# Fitting a minibinder to the CinA N-terminal domain

A phenylalanine projects from a helix of the target, offering an aromatic surface among loops and charged side chains. That target is the N-terminal domain of the CinA protein (COG1058) from Bacillota.

Target sequence: MRAEIIAVGTELLLGQIVNTNAQYLSRQLASMGIDVYYQTVVGDNMDRLQEALRLSSSRADIVLLSGGLGPTQDDLTKDALASFLGRSIHIDRIAMDRIERFFMDRGVVMTENNRRQALAVEGGTPLPNETGLAVGNAITHEDTHYIVLPGPPKELIPMFEQEAKHGCYSMY

Starting minibinder, 66 residues: MSLREQVRELFRIAIERASSGDKDNLDYAYTEWLFYDDDGDLEEEVAELRRALERGDTGAFMRFLQ

This is the structural model for those sequences.
């Protein structure tokens, strides 16, 4: 069984931060007996992200995407995956309710762009995020399992351990 | 003004001054800070962010993203 890691972020391409997520995920996959032959870093660009997805889907059983789930206009990962799979995108109501409560409980006005963190791909399983606002997503399409994780390690690590890791086992 | 309100105001100023590409990332950094606002020394944090604004250094605000 083979997995590939696609790390999304211009900051990674510019060397502004170290890609510690790929190191963490590779170590986890190795401990599970899952081979990783490719890791990709791609910027916040729709065409390049879809090309990375095309390559990874052609040669891997599991595609792990990290980053690009924030509220900004450059957070394109869910949009790119949905477009690549020919699926629609929608607001996950549980995630959206959590985001609204988060801002309400703190007396902070929520900006509309924060709604993007509740986006989910049609037919996927939402992955709860206990340490941030962005909901993850797990989608099986034509025998390939796509796992979409937030970029901050404090969000990615708990989400993978608690929600995504079991999905990697259940494919087989 | 509480220390948390001072952090909010400092982020508002940083967002106002930032280039359009940086405004969204600063708003995101503030949202991340809100998750962990109880974990640090707020007085020291406010002082650090004030000094960063005086320098024109919005990068200090971005640390909450990583």
């Amino acid at each position: 069984m083979r997995a590939e890691i696609i790390a999304v972020g211009t900051e990674l391409l510019l060397g502004q931060i170290v890609n510690t997520n790929a190191q963490y995920l590779s170590r986890q996959l190795a401990s599970m007996g899952i081979d990783v032959y490719y890791q990709t870093v791609v910027g916040d660009n729709m065409d390049r992200l879809q090309e990375a997805l095309r390559l990874s889907s052609s040669r891997a059983d599991i595609v792990l995407l990290s980053g690009g789930l924030g509220p900004t206009q450059d957070d394109l990962t869910k949009d790119a995956l949905a477009s690549f799979l020919g699926r629609s995108i929608h607001i996950d109501r549980i995630a959206m309710d959590r985001i609204e409560r988060f801002f309400m409980d703190r007396g902070v006005v929520m900006t509309e762009n924060n709604r993007r963190q509740a986006l989910a791909v049609e037919g996927g399983t939402p992955l709860p995020n206990e340490t941030g606002l962005a909901v993850g997503n797990a989608i099986t399409h034509e025998d390939t399992h796509y796992i979409v994780l937030p970029g901050p390690p404090k969000e990615l690590i708990p989400m993978f351990e608690q929600e995504a890791k079991h999905g990697c086992y259940s494919m087989y | 003004m509480s220390l948390r309100e001072q952090v909010r105001e400092l982020f508002r100023i940083a967002i106002e001054r930032a280039s359009s590409g940086d405004k969204d990332n600063l708003d995101y950094a503030y949202t991340e800070w809100l998750f962990y606002d109880d974990d640090g020394d707020l007085e020291e944090e406010v002082a650090e962010l004030r000094r960063a604004l005086e320098r024109g250094d919005t990068g200090a605000f971005m640390r909450f993203l990583q």

Every structure here is computed, and every effect on binding is estimated from those models rather than measured.

At the start, the binder's second helix supplies most of the interface. Its Leu34 and Phe35 lie against that phenylalanine, the target's Phe102. The binder's Tyr28 rests on the target's Gly70 and Pro71, and its Glu32 sits near the target's Lys154 and Glu155. Each round makes replacements in the baseline, the best binder so far.

## The second helix and its surroundings

Problem 1. What follows from changing arginine 8 to methionine and aspartate 27 to proline?

Solution. Predicted affinity decreases, and the baseline stands. Arg8, in the first helix, only grazes the target's Arg106 to Val108, while Asp27 hydrogen-bonds to the target's Thr111. The variant has no reliable placement on the target. Proline lacks the backbone hydrogen that helices use and may distort the second helix, but the two replacements are not tested apart.

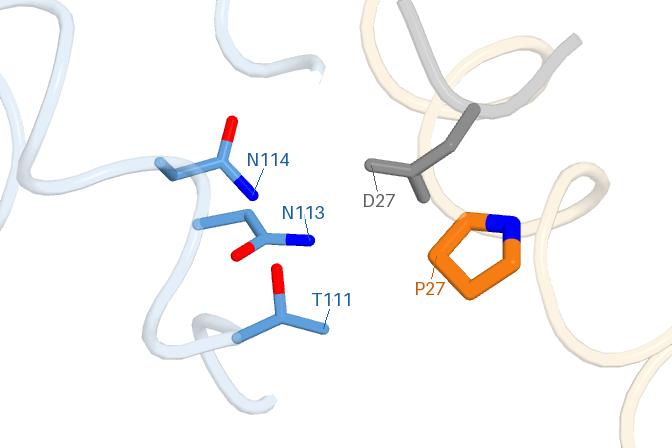
Aspartate 27 to proline, with the old side chain gray, the new one orange, and the target's Thr111, Asn113 and Asn114 blue. In every panel, a dashed line is a polar contact in that particular model; the text counts only contacts that most of the models share.

Problem 2. How does the design respond to changing leucine 34 to tyrosine?

Solution. It is expected to be a weaker binder, so leucine stays. Leu34 fits against the target's Phe102 and Arg106, whereas the tyrosine variant yields no trustworthy complex. A long, rigid ring with a polar tip may be too much for this space.

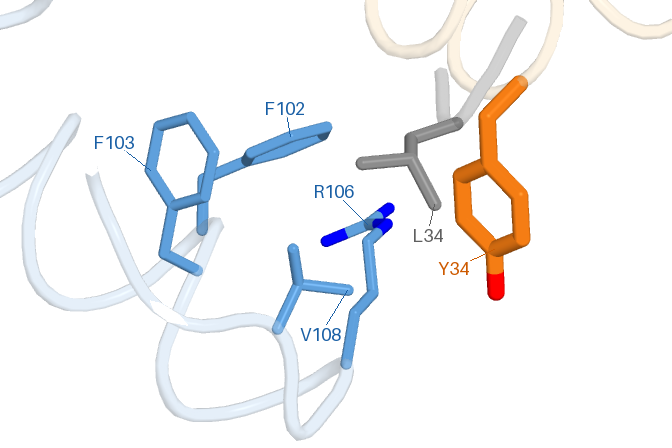
Leucine 34 to tyrosine beside the target's Phe102, Phe103, Arg106 and Val108.

Problem 3. What if the second helix changes asparagine 25, aspartate 27 and tyrosine 36 all to histidine?

Solution. Predicted affinity increases, and all three enter the baseline. Where Asn25 merely brushes the target's Thr72, His25 lies against it and hydrogen-bonds to the target's Asp74. Position 27 trades its bond to the target's Thr111 for one to the backbone of Val109. His36 keeps tyrosine's contact with the target's Lys154 and adds a hydrogen bond to the Thr131 backbone. A compact ring that both packs and hydrogen-bonds plausibly suits these polar edges, though no single histidine can take the credit.

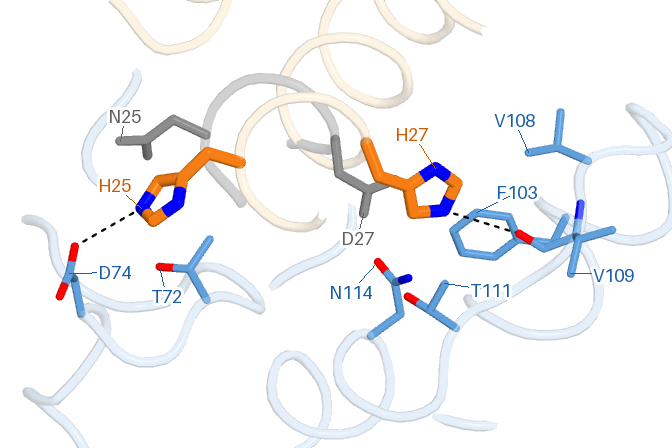
Asparagine 25 and aspartate 27 to histidine, near the target's Thr72, Asp74, Val109 and Thr111.

Problem 4. What comes of changing arginine 8 to lysine and tyrosine 30 to phenylalanine?

Solution. Predicted affinity decreases sharply, and neither is kept. Arg8 has no stable target contact in this baseline, while Tyr30, in the second helix, leans on the target's Val108. The variant cannot be placed with confidence. The missing hydroxyl may matter, but the lysine could also be responsible.

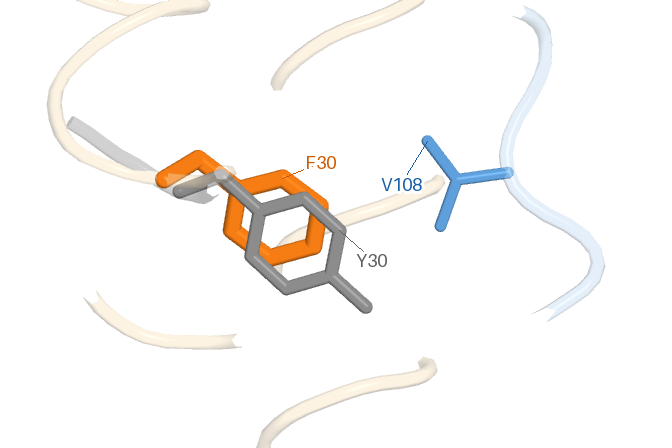
Tyrosine 30 to phenylalanine next to the target's Val108.

Problem 5. Which way does changing phenylalanine 35 to leucine move the prediction?

Solution. The variant is expected to be a stronger binder and becomes the baseline. Leu35 retains contact with the target's Phe102, Gly132 and Leu133, giving up Thr131. Elsewhere, the binder's Arg8 gains a hydrogen bond to the target's Arg106 backbone, and His36 gains one to the target's Glu155. The smaller hydrophobic side chain may let the helix settle more favorably.

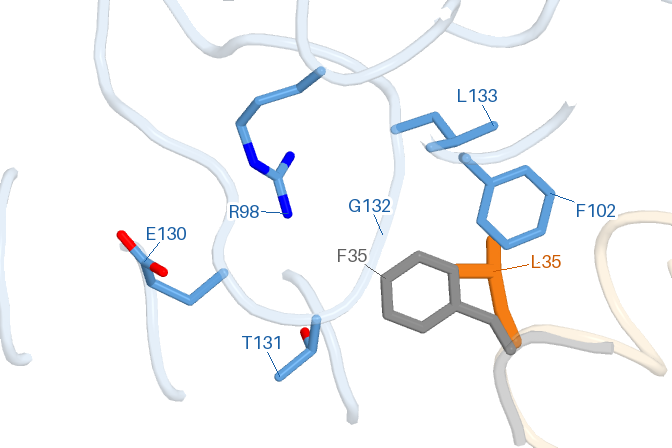
Phenylalanine 35 to leucine among the target's Phe102, Thr131, Gly132 and Leu133.

Problem 6. Along the same helix, what about tyrosine 28 to glutamine with threonine 31 to valine?

Solution. A much weaker binder is expected, and the baseline holds. Tyr28 covers the target's Gly70, Pro71 and Thr72, but Gln28 keeps only Pro71 and hydrogen-bonds to the target's Asn114. Val31 adds the target's Phe103 to threonine's contact with Phe102, while the binder's His27 loses Phe103. Arg8 also gains a bond to the target's Gly107 backbone. The new contacts apparently fail to repay the lost ring packing.

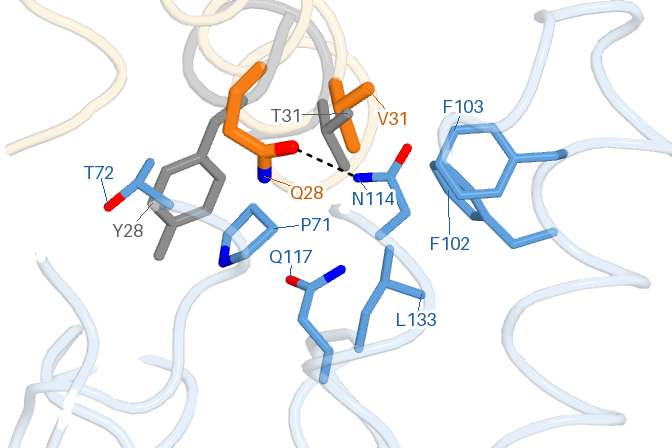
Tyrosine 28 to glutamine and threonine 31 to valine, with the target's Pro71, Phe102, Phe103 and Asn114.

## Charged positions at the rim and beyond

Problem 7. Suppose we change aspartate 24 to glutamate, threonine 31 to serine and glutamate 32 to lysine. What happens?

Solution. Predicted affinity decreases greatly, so all three are discarded. Asp24 skims the target's Thr72 and Asn113, whereas Glu24 presses on Thr72 and hydrogen-bonds to the Gln73 backbone. Position 31 shifts from the target's Phe102 to Phe103. Lys32 turns a like-charge encounter with the target's Glu155 into a salt bridge. However, the binder's Arg8 and His27 lose their bonds to the target's backbone, and His27 leaves Phe103. Those losses may outweigh the local gains, though which replacement causes them is unclear.

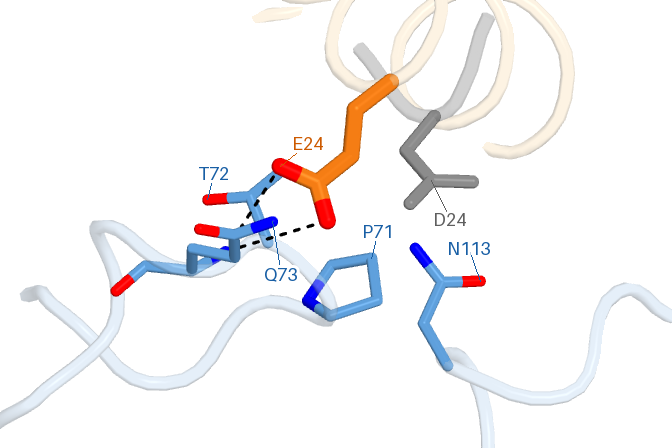
Aspartate 24 to glutamate by the target's Pro71, Thr72, Gln73 and Asn113.

Problem 8. In the fourth helix, what does changing arginine 63 to lysine do?

Solution. Predicted affinity is about the same, and the baseline keeps arginine. Neither side chain makes lasting contact with the target, and both are positive, which probably explains the indifference.

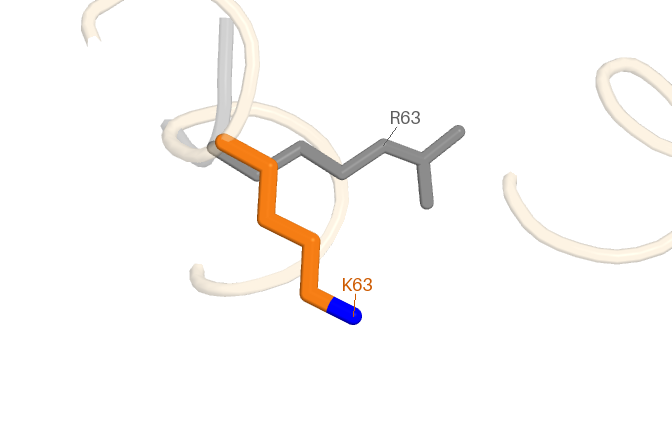
Arginine 63 to lysine, with no target residue near enough to draw.

Problem 9. How does the pairing of glutamate 32 to glutamine and arginine 51 to alanine fare?

Solution. A stronger binder is expected, and both replacements carry forward. Glu32 holds a negative charge near the target's Glu155, while neutral Gln32 lightly touches that residue and Pro152. The binder's His36 gains a backbone hydrogen bond to the target's Lys154. Position 51, in the third helix, has no stable target contact before or after. Relief of repulsion is the likeliest explanation, although it is not isolated. Lysine also removes that repulsion in round 7, where its companions may mask any benefit.

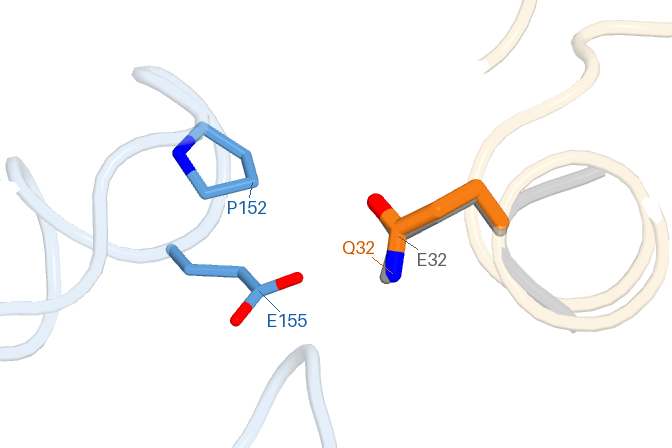
Glutamate 32 to glutamine facing the target's Pro152 and Glu155.

## The target's loops at Pro71 and Val108

Problem 10. On this baseline, what results from tyrosine 28 to glutamine plus threonine 31 to valine?

Solution. Predicted affinity again decreases steeply, and the pair is dropped. Position 28 loses the target's Gly70 and Thr72, keeping Pro71, and Val31 reaches the target's Phe103 as well as Phe102. Arg8 gains a bond to the target's Gly107 backbone, but Tyr30 comes away from the target's Val108. Poorer coverage of both loops may be the cost.

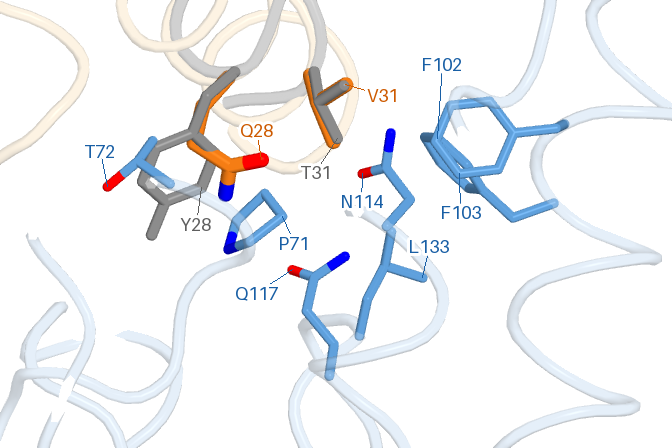
Tyrosine 28 to glutamine and threonine 31 to valine, near the target's Pro71, Thr72, Phe102 and Phe103.

Problem 11. What if tyrosine 28 to glutamine comes with tyrosine 30 to leucine?

Solution. This is expected to be a far weaker binder, and both tyrosines remain. In the baseline they rest on the target's Gly70 to Thr72 and on Val108, respectively. Without them no dependable bound arrangement emerges, suggesting that one or both help seat the helix.

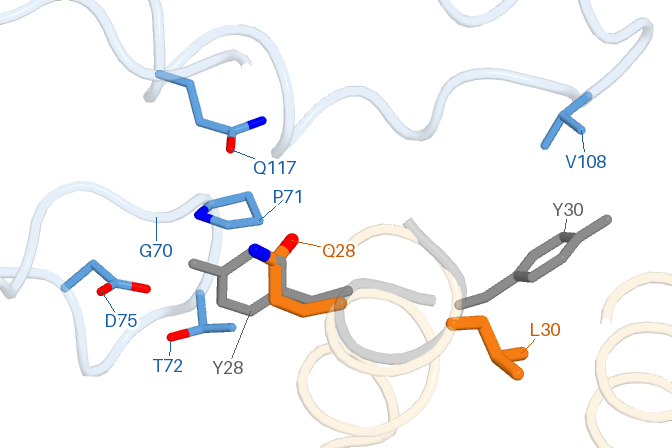
Tyrosine 28 to glutamine and tyrosine 30 to leucine, with the target's Gly70, Pro71, Thr72 and Val108.

Problem 12. Consider serine 19 to proline, in a binder loop, alongside tyrosine 28 to glutamine. What is the effect?

Solution. There is a large decrease in predicted affinity, leaving the baseline unchanged. Neither Ser19 nor Pro19 steadily engages the target. Gln28 retains only Pro71 of the target's loop, and the binder's His27 loses its hold on the target's Phe103 and Val109. Suspicion falls on glutamine, although proline could act indirectly.

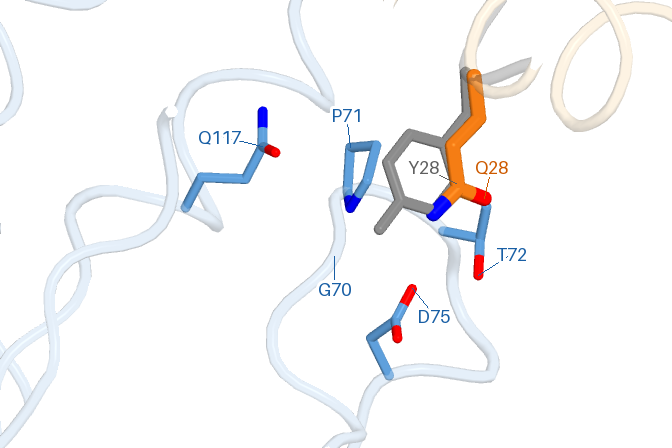
Tyrosine 28 to glutamine beside the target's Gly70, Pro71 and Thr72.

Problem 13. Where do arginine 17 to lysine, tyrosine 28 to glutamine and threonine 31 to valine lead together?

Solution. The design is expected to bind much more weakly and is set aside. Position 17, in the first helix, has no regular target partner in either form. Gln28 again touches just the target's Pro71, and Val31 picks up the target's Phe103 as His27 loses it. The resemblance to round 6 suggests that the lysine matters little.

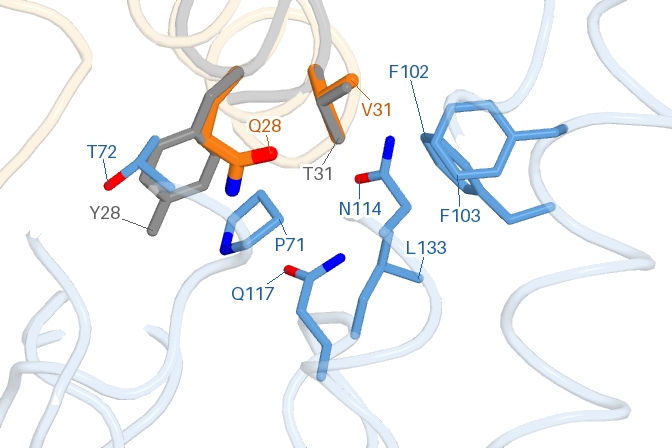
Tyrosine 28 to glutamine and threonine 31 to valine, shown with the target's Pro71, Phe102, Phe103 and Leu133.

Problem 14. What does tyrosine 28 to glutamine do alone?

Solution. Predicted affinity decreases sharply, so Tyr28 stays. The tyrosine spans the target's Gly70, Pro71 and Thr72, while the variant finds no convincing position. This replacement is therefore enough by itself to cause a large loss, and its earlier companions cannot be judged from those rounds. A broad ring probably covers a glycine and proline surface better than a slender, flexible amide.

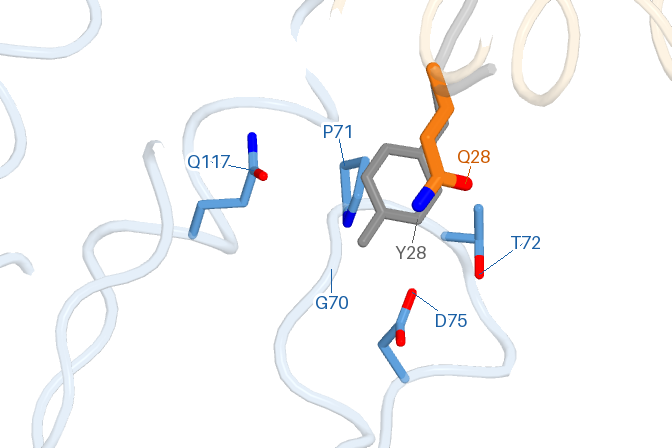
Tyrosine 28 to glutamine amid the target's Gly70, Pro71, Thr72, Asp75 and Gln117.

Problem 15. What does tyrosine 30 to leucine do alone?

Solution. A far weaker binder is predicted, and the replacement is rejected. Tyr30 lies against the target's Val108, but the leucine complex is too uncertain to read. Since the phenylalanine variant in round 4 also fares poorly, both ring and hydroxyl may matter, though the contacts do not explain why.

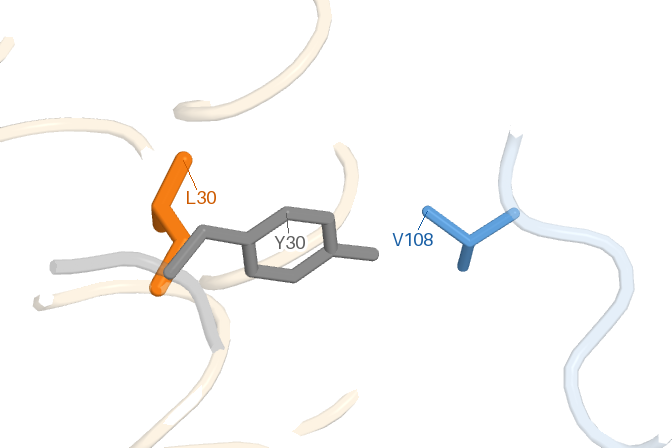
Tyrosine 30 to leucine opposite the target's Val108.

## The binder's C-terminus

Problem 16. How does changing glutamine 66 to tyrosine turn out?

Solution. Predicted affinity decreases, and glutamine is retained. Gln66 rests on the target's Ile17. Tyr66 keeps that contact, touches the target's Glu11 and hydrogen-bonds to its Gln16. These gains do not explain the result, a reminder that added contacts need not improve a design.

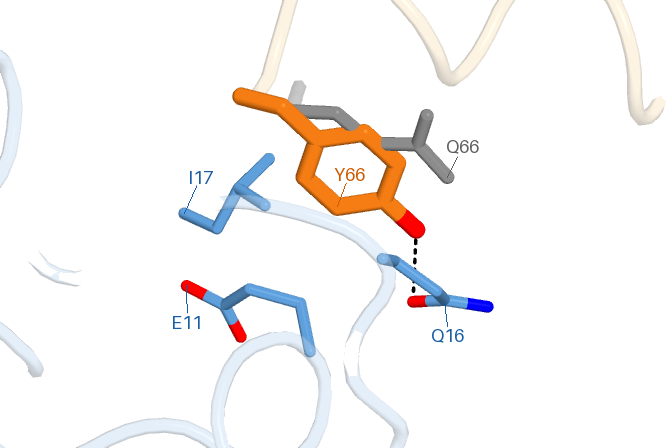
Glutamine 66 to tyrosine near the target's Glu11, Gln16 and Ile17.

## The whole interface

The best design comes from round 9 and is expected to be a much stronger binder than the start, with a confidently modelled interface. It carries His25, His27, Gln32, Leu35, His36 and Ala51.

Final sequence: MSLREQVRELFRIAIERASSGDKDHLHYAYTQWLLHDDDGDLEEEVAELRAALERGDTGAFMRFLQ

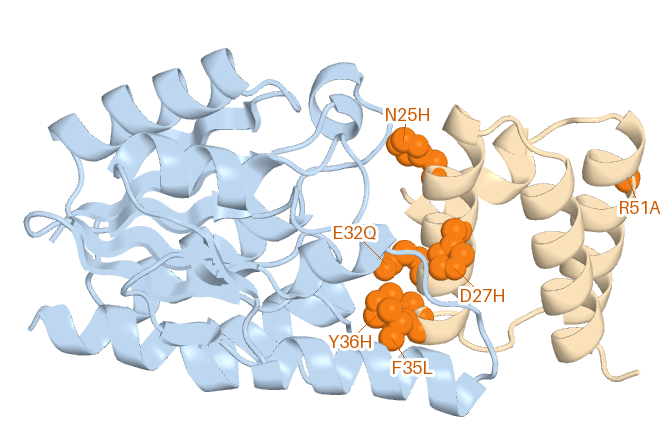
The final complex, with the target pale blue, the binder pale orange, and side chains that differ from the start as orange spheres.

The predictions favor a binder helix with tyrosine at 28, over the target's Gly70 to Thr72, and at 30, against its Val108. Around the target's Phe102 they favor leucines at 34 and 35 over the aromatic rings tried there. Thr31 also sits on Phe102, though it is never varied alone.

At the edges, the favored design uses histidines, supported only as a group: 25 toward the target's Asp74, 27 toward its Phe103 and Val109, and 36 toward its Lys154 and Glu155. A neutral amide at 32 appears to suit Glu155. Outside the helix, the binder's Arg8 bonds to the target's Arg106 backbone, and Gln66 rests on the target's Ile17.

The predictions argue against glutamine at 28, leucine at 30, and tyrosine at 34 or 66. Less certainly, they disfavor proline at 27 and a negative charge at 32.